# Tuning a minibinder against sigma-24

The starting design was an 84-residue helical minibinder set against RNA polymerase subunit sigma-24 from Marinilabiliales, possibly just one domain of that protein.

Target sequence: MLDTFQNIYKENYQTVYRVAQKLIRDEDTVADIIQEVFIYLHEKMEEGKVIQYPKSWLYRATYNKSIDYLKNKNRFQTIDTFEDCLEDENVLDESDLHKEIQCALSKLKAEEKFLVILYSEGLSYKELAEVTGIKFSSIGKTLSRALQKVQLELKNKHYELY

Starting binder: MTRVSRKLLKIFLKKLLSQLDALAAAGRDEELRKALEEAEPYFENFPEKRYMYEEIARQGSLEAAKEAVREAIRELEEEDRAEQ

The binder's first helix laid L8, I11 and F12 around the target's F5, flanked by two lysines, K7 and K15, that paired with target glutamates. From the second helix and the following loop, binder P41, Y42 and N45 covered the target's Q6, Y9, K10 and Y13. All structures and outcomes here were computed, and none was checked by experiment.

## 1. V4K, L8F and Y42A

Judged against the starting design, this variant's predicted hold was far looser. No reliable pose emerged. Binder L8 had nestled among target F5, Q35, F38 and I39, where phenylalanine may have been too bulky, while alanine removed the ring that had lain against target Y9. Neither could be separated from V4K, beside target E36.

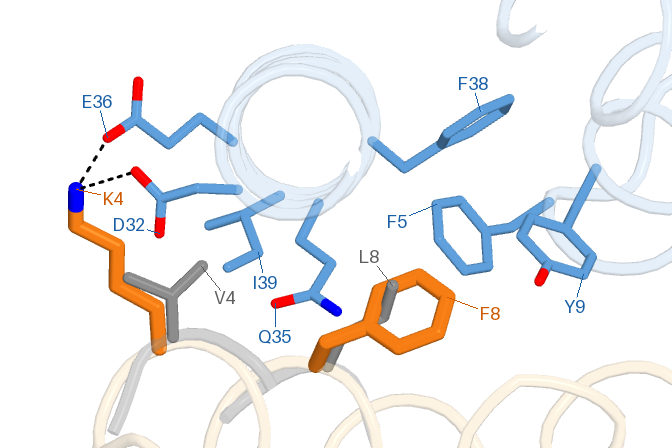
L8F and V4K near target F5, Q35, E36 and I39, with old side chains gray, new ones orange and target residues blue. Each close-up shows one of several predicted models, with close polar atoms joined by dashes; the description keeps to bonds found in a majority of the models.

## 2. L8I, K15R and Y42R

Next came L8I, K15R and Y42R, which hurt predicted binding badly. The model could not place the binder with confidence. Isoleucine branches closer to the backbone than leucine and may have fitted poorly against target F5. K15R kept its charge, but Y42R introduced a positive one near target K10.

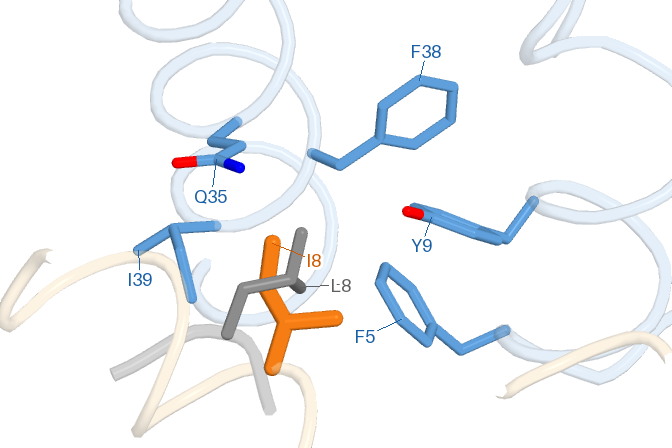
L8I beside target F5, Q35, F38 and I39.

## 3. E38A and F46L

With E38A and F46L, predicted affinity was far below the current lead's. Binder E38 had only grazed target K10, and binder F46 target Y9 and Q35. Such faint contacts did not explain why the pose became uncertain.

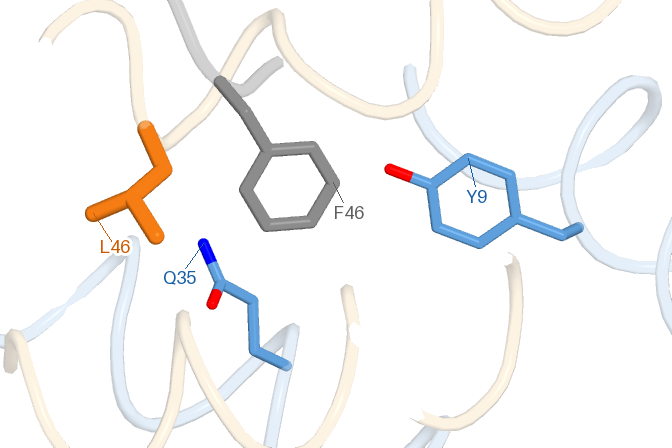
F46L beside target Y9 and Q35.

## 4. S5P, K15R and F46E

When S5P, K15R and F46E were introduced, predicted binding declined steeply. No dependable pose was found. Proline removed the serine that had hydrogen-bonded to target Q35 and may have distorted the first helix, though the longer arginine or the newly charged binder loop could also have mattered.

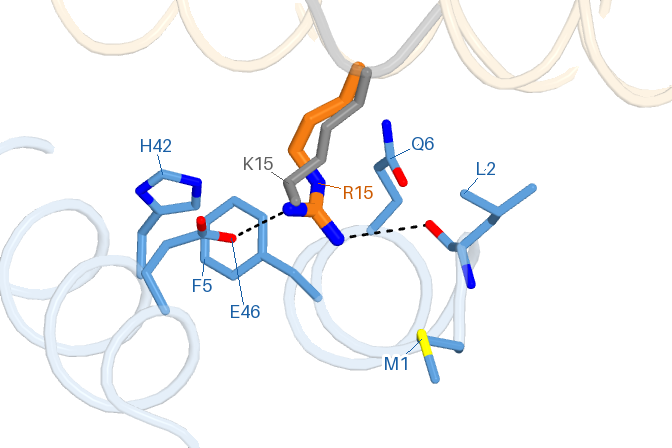
K15R among target F5, Q6, H42 and E46.

## 5. T2F, F12I and N45A

The binder bearing T2F, F12I and N45A was predicted to stick far worse than the current lead. Its placement was unresolved. Binder T2 had been peripheral, but F12 had spanned target F5, Q6 and Y9, and N45 had hydrogen-bonded to that tyrosine. Losing the ring and the amide plausibly weakened the same patch.

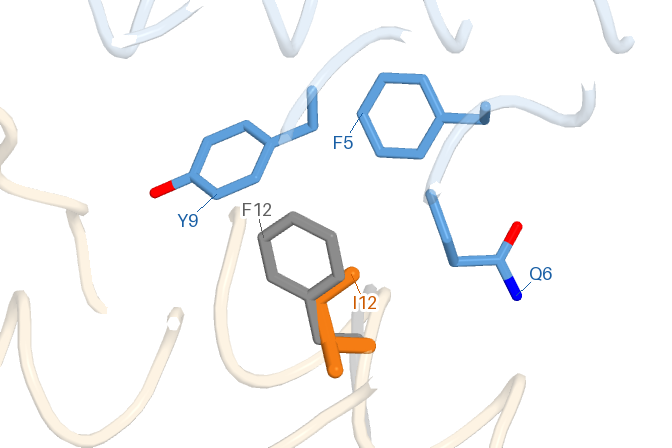
F12I near target F5, Q6 and Y9, with the variant laid onto the earlier design's pose.

## 6. L8M and F12G

Against the current lead, the L8M and F12G variant had a much looser modelled hold. It gave no trustworthy pose. Methionine kept binder position 8 hydrophobic, whereas glycine stripped away the ring between target F5 and Y9 and is a poor helix former, making it the likelier cause.

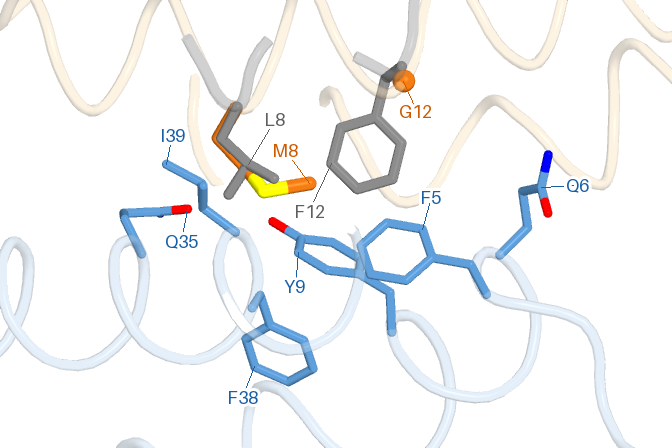
L8M and F12G facing target F5, Y9, F38 and I39.

## 7. I11Y, P41N and Y42M

Then came I11Y, P41N and Y42M, which greatly harmed predicted binding. The docking became uncertain. Tyrosine may have crowded the space binder I11 had filled against target F5 and H42, while the other replacements altered both residues resting on target K10.

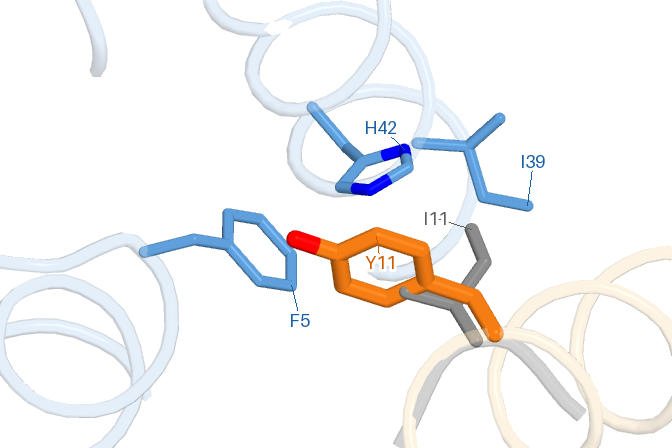
I11Y near target F5, I39 and H42, superposed on the earlier design's pose.

## 8. S5Y and F12K

The S5Y and F12K variant's computed affinity was far lower than the current lead's. No convincing arrangement appeared. Lysine put a charge where binder F12 had met the rings of target F5 and Y9, probably a costly exchange, and tyrosine added bulk beside target Q35.

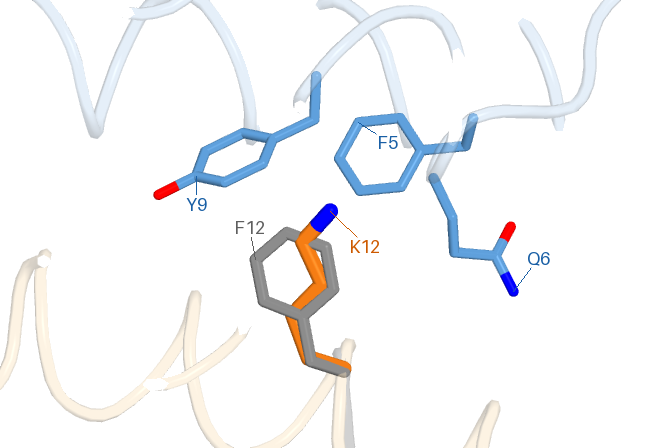
F12K near target F5, Q6 and Y9, overlaid on the earlier design's pose.

## 9. K7E and F46A

Once K7E and F46A went in, predicted binding fell sharply. The pose was again unreliable. Binder K7 had lain across target I39 and formed a salt bridge with E43, which glutamate would be expected to repel. Shrinking binder F46 may have contributed.

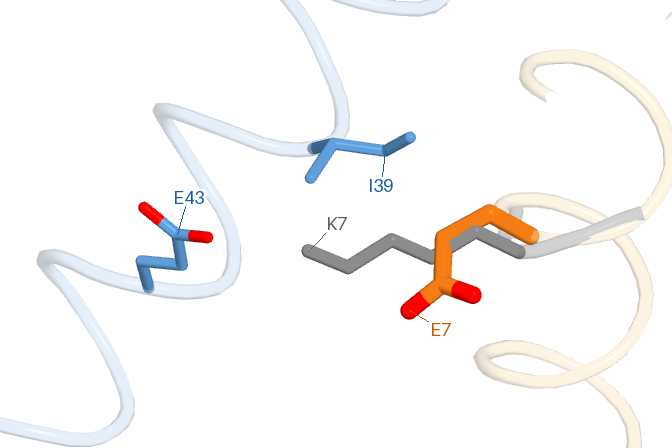
K7E beside target I39 and E43.

## 10. V4K and Y42L

The binder carrying V4K and Y42L was predicted to stick better than the current lead, and replaced it. Where valine had rested on target Q35 and E36, lysine formed salt bridges with D32 and E36, a natural match for that acidic patch. Leucine kept the tyrosine's contacts with target Q6, Y9 and K10, and binder E38 gained a backbone hydrogen bond with that lysine.

The credit could not be divided, but V4K had also been in the first variant, suggesting that its companions caused that loss.

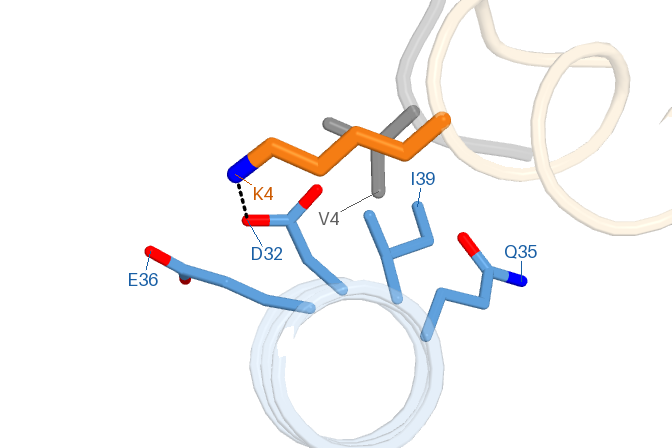
V4K beside target D32, Q35, E36 and I39.

## 11. T2S and K15G

Compared with the current lead, the T2S and K15G variant's predicted hold was looser. Binder S2 merely brushed target D32. Glycine gave up the lysine's packing on target F5, hydrogen bond to H42 and salt bridge with E46, which probably explained the decline. Binder K4 and F12 also lost some packing.

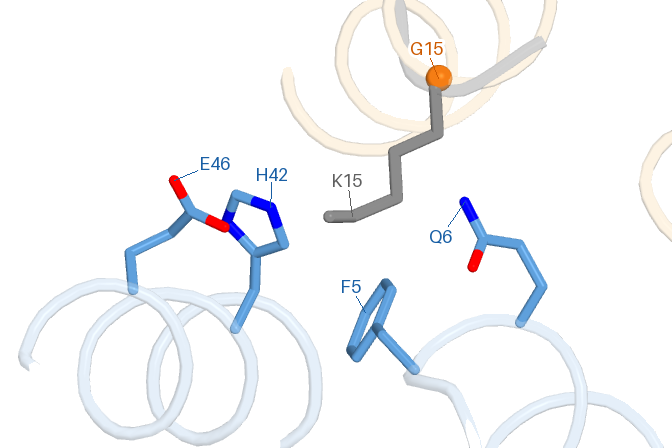
K15G facing target F5, Q6, H42 and E46.

## 12. F12Y and K15V

The next pair, F12Y and K15V, severely hurt predicted binding. The model settled on no clear pose. Valine could not pair with target E46, but glycine there had at least left the binder docked. Valine's branching, or the new hydroxyl near target F5 and Y9, may have done further harm.

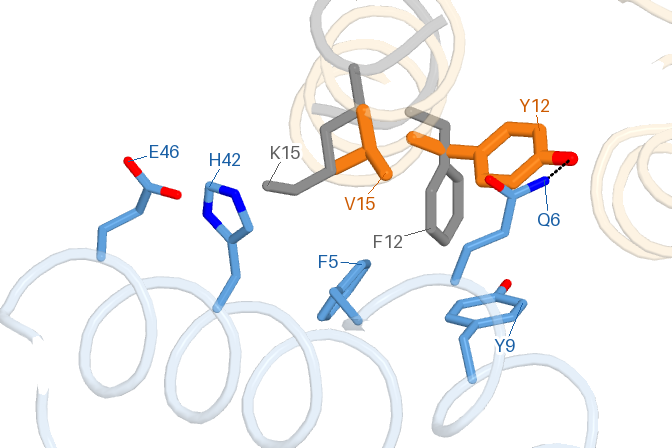
K15V and F12Y near target F5, Y9, H42 and E46.

## 13. S5L, P41Q and L42Q

With S5L, P41Q and L42Q, expected affinity was far below that of the current lead. No credible pose remained. Two polar glutamines replaced the nonpolar surface against target Q6, Y9 and K10, and leucine may have been too large beside target Q35.

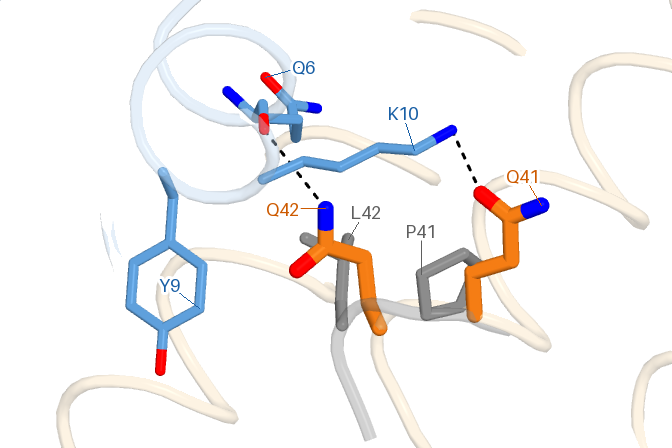
L42Q and P41Q facing target Q6, Y9 and K10.

## 14. K7R and P41Q

When K7R and P41Q entered the current lead, predicted binding dropped heavily. Arginine preserved the contacts with target I39 and E43. Glutamine, however, scarcely reached target K10, where proline had packed, and binder E38 lost its backbone hydrogen bond to that residue. This pointed toward P41Q, without isolating it.

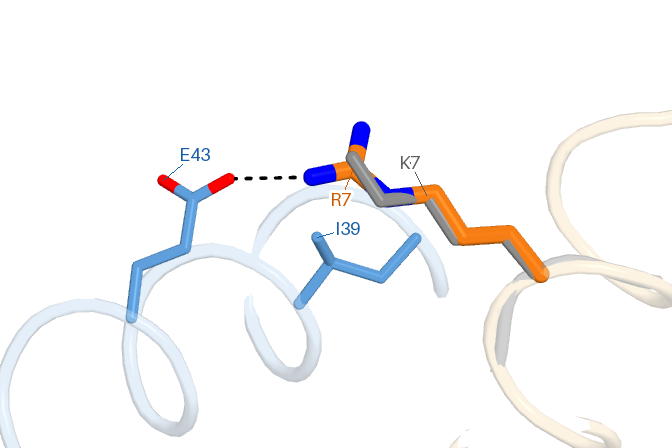
K7R beside target I39 and E43.

## 15. K15S and L42Y

The binder with K15S and L42Y was predicted to stick much worse than the current lead. Serine hydrogen-bonded to target Q6 but lost the lysine's contacts with F5, H42 and E46. The restored tyrosine touched target Q6 and Y9 but not K10, which also lost its hydrogen bond with binder E38. Both flanks seemed to suffer.

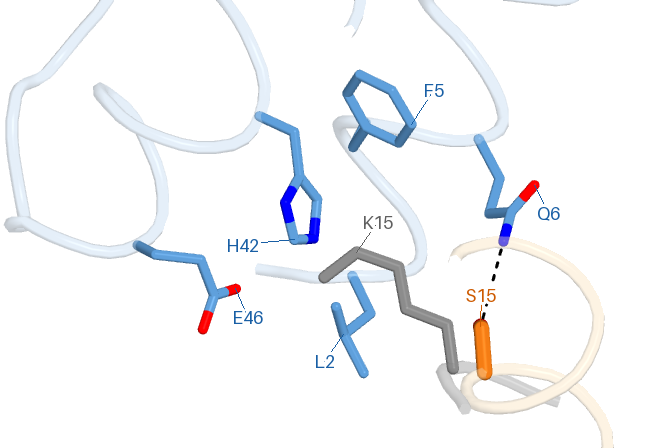
K15S among target F5, Q6, H42 and E46.

## 16. S5G, Q19E and A35L

Judged against the current lead, the S5G, Q19E and A35L variant's predicted hold was firmer, and all three replacements were carried forward. Glycine made a backbone hydrogen bond with target Q35, which serine by then only skimmed.

Binder positions 19 and 35 had made no lasting contact before. E19 now packed on target L2 and hydrogen-bonded to Q6 and the backbone of D3, despite that aspartate's like charge, while L35 lightly touched target M1 and L2. Binder K15 gained a salt bridge with target D3 but lost its hydrogen bond to target H42, and binder E38 reached target L2. Engaging the target's N-terminal loop probably accounted for much of the gain.

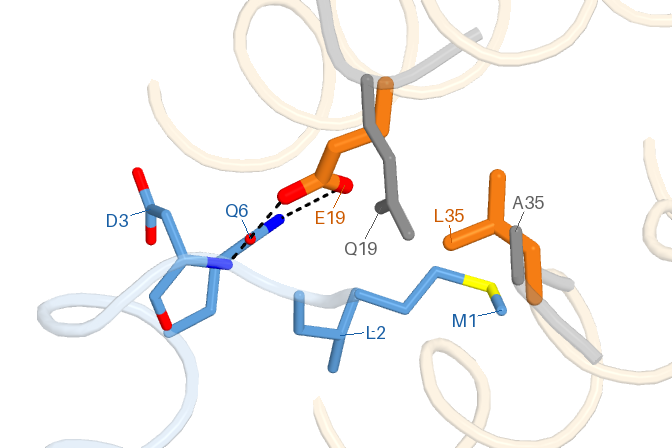
Q19E and A35L near target M1, L2, D3 and Q6.

## 17. L13A and E83D

L13A and E83D hurt predicted binding. Neither position had steady contact with the target, before or after. Yet binder K15 lost target F5 and E46, and E19 lost target L2, although binder K4 and F12 gained some packing. Perhaps L13 had supported the first helix from within the binder.

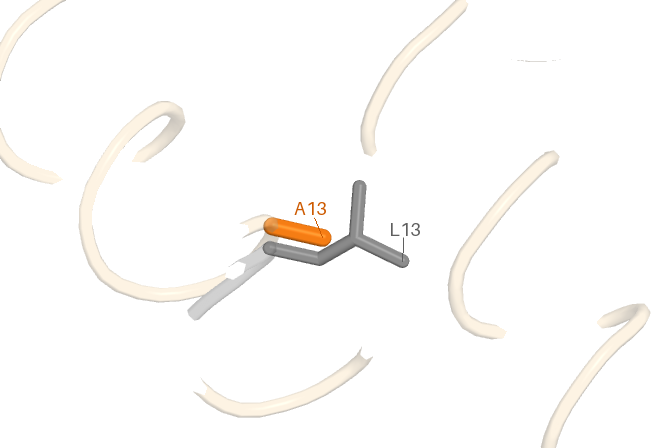
L13A, with no target residue close enough to be drawn.

## What the predictions favored

The best design was variant 16, carrying V4K, S5G, Q19E, A35L and Y42L. Its interface was modelled with confidence, and its predicted binding far exceeded the starting design's.

Final binder: MTRKGRKLLKIFLKKLLSELDALAAAGRDEELRKLLEEAEPLFENFPEKRYMYEEIARQGSLEAAKEAVREAIRELEEEDRAEQ

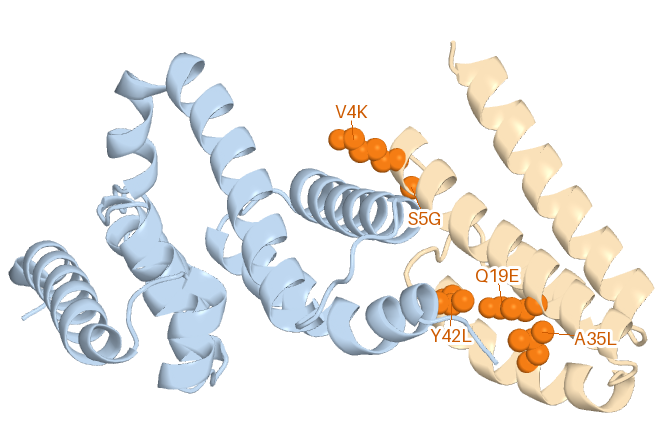
The final complex, target pale blue and binder pale orange, with side chains that differ from the start as orange spheres.

Because replacements always came in groups, preferences at single positions remained inferences. The predictions favored a hydrophobic center of binder L8, I11 and F12 around target F5, ringed by binder lysines: K4 for target D32 and E36, K7 for E43, and K15 for D3 and E46. They also favored compact, nonpolar P41 and L42 on the binder against target K10, with binder N45 hydrogen-bonding to target Y9. At the edges, they leaned toward a small binder residue 5 beside target Q35 and a hydrogen-bonding E19 toward the target's N-terminus.

They argued against reshaping the hydrophobic center, shortening binder K15, reversing the charge of K7, or putting polar side chains at binder positions 41 and 42. Even binder L13 and F46, with little or no target contact, looked safer left alone.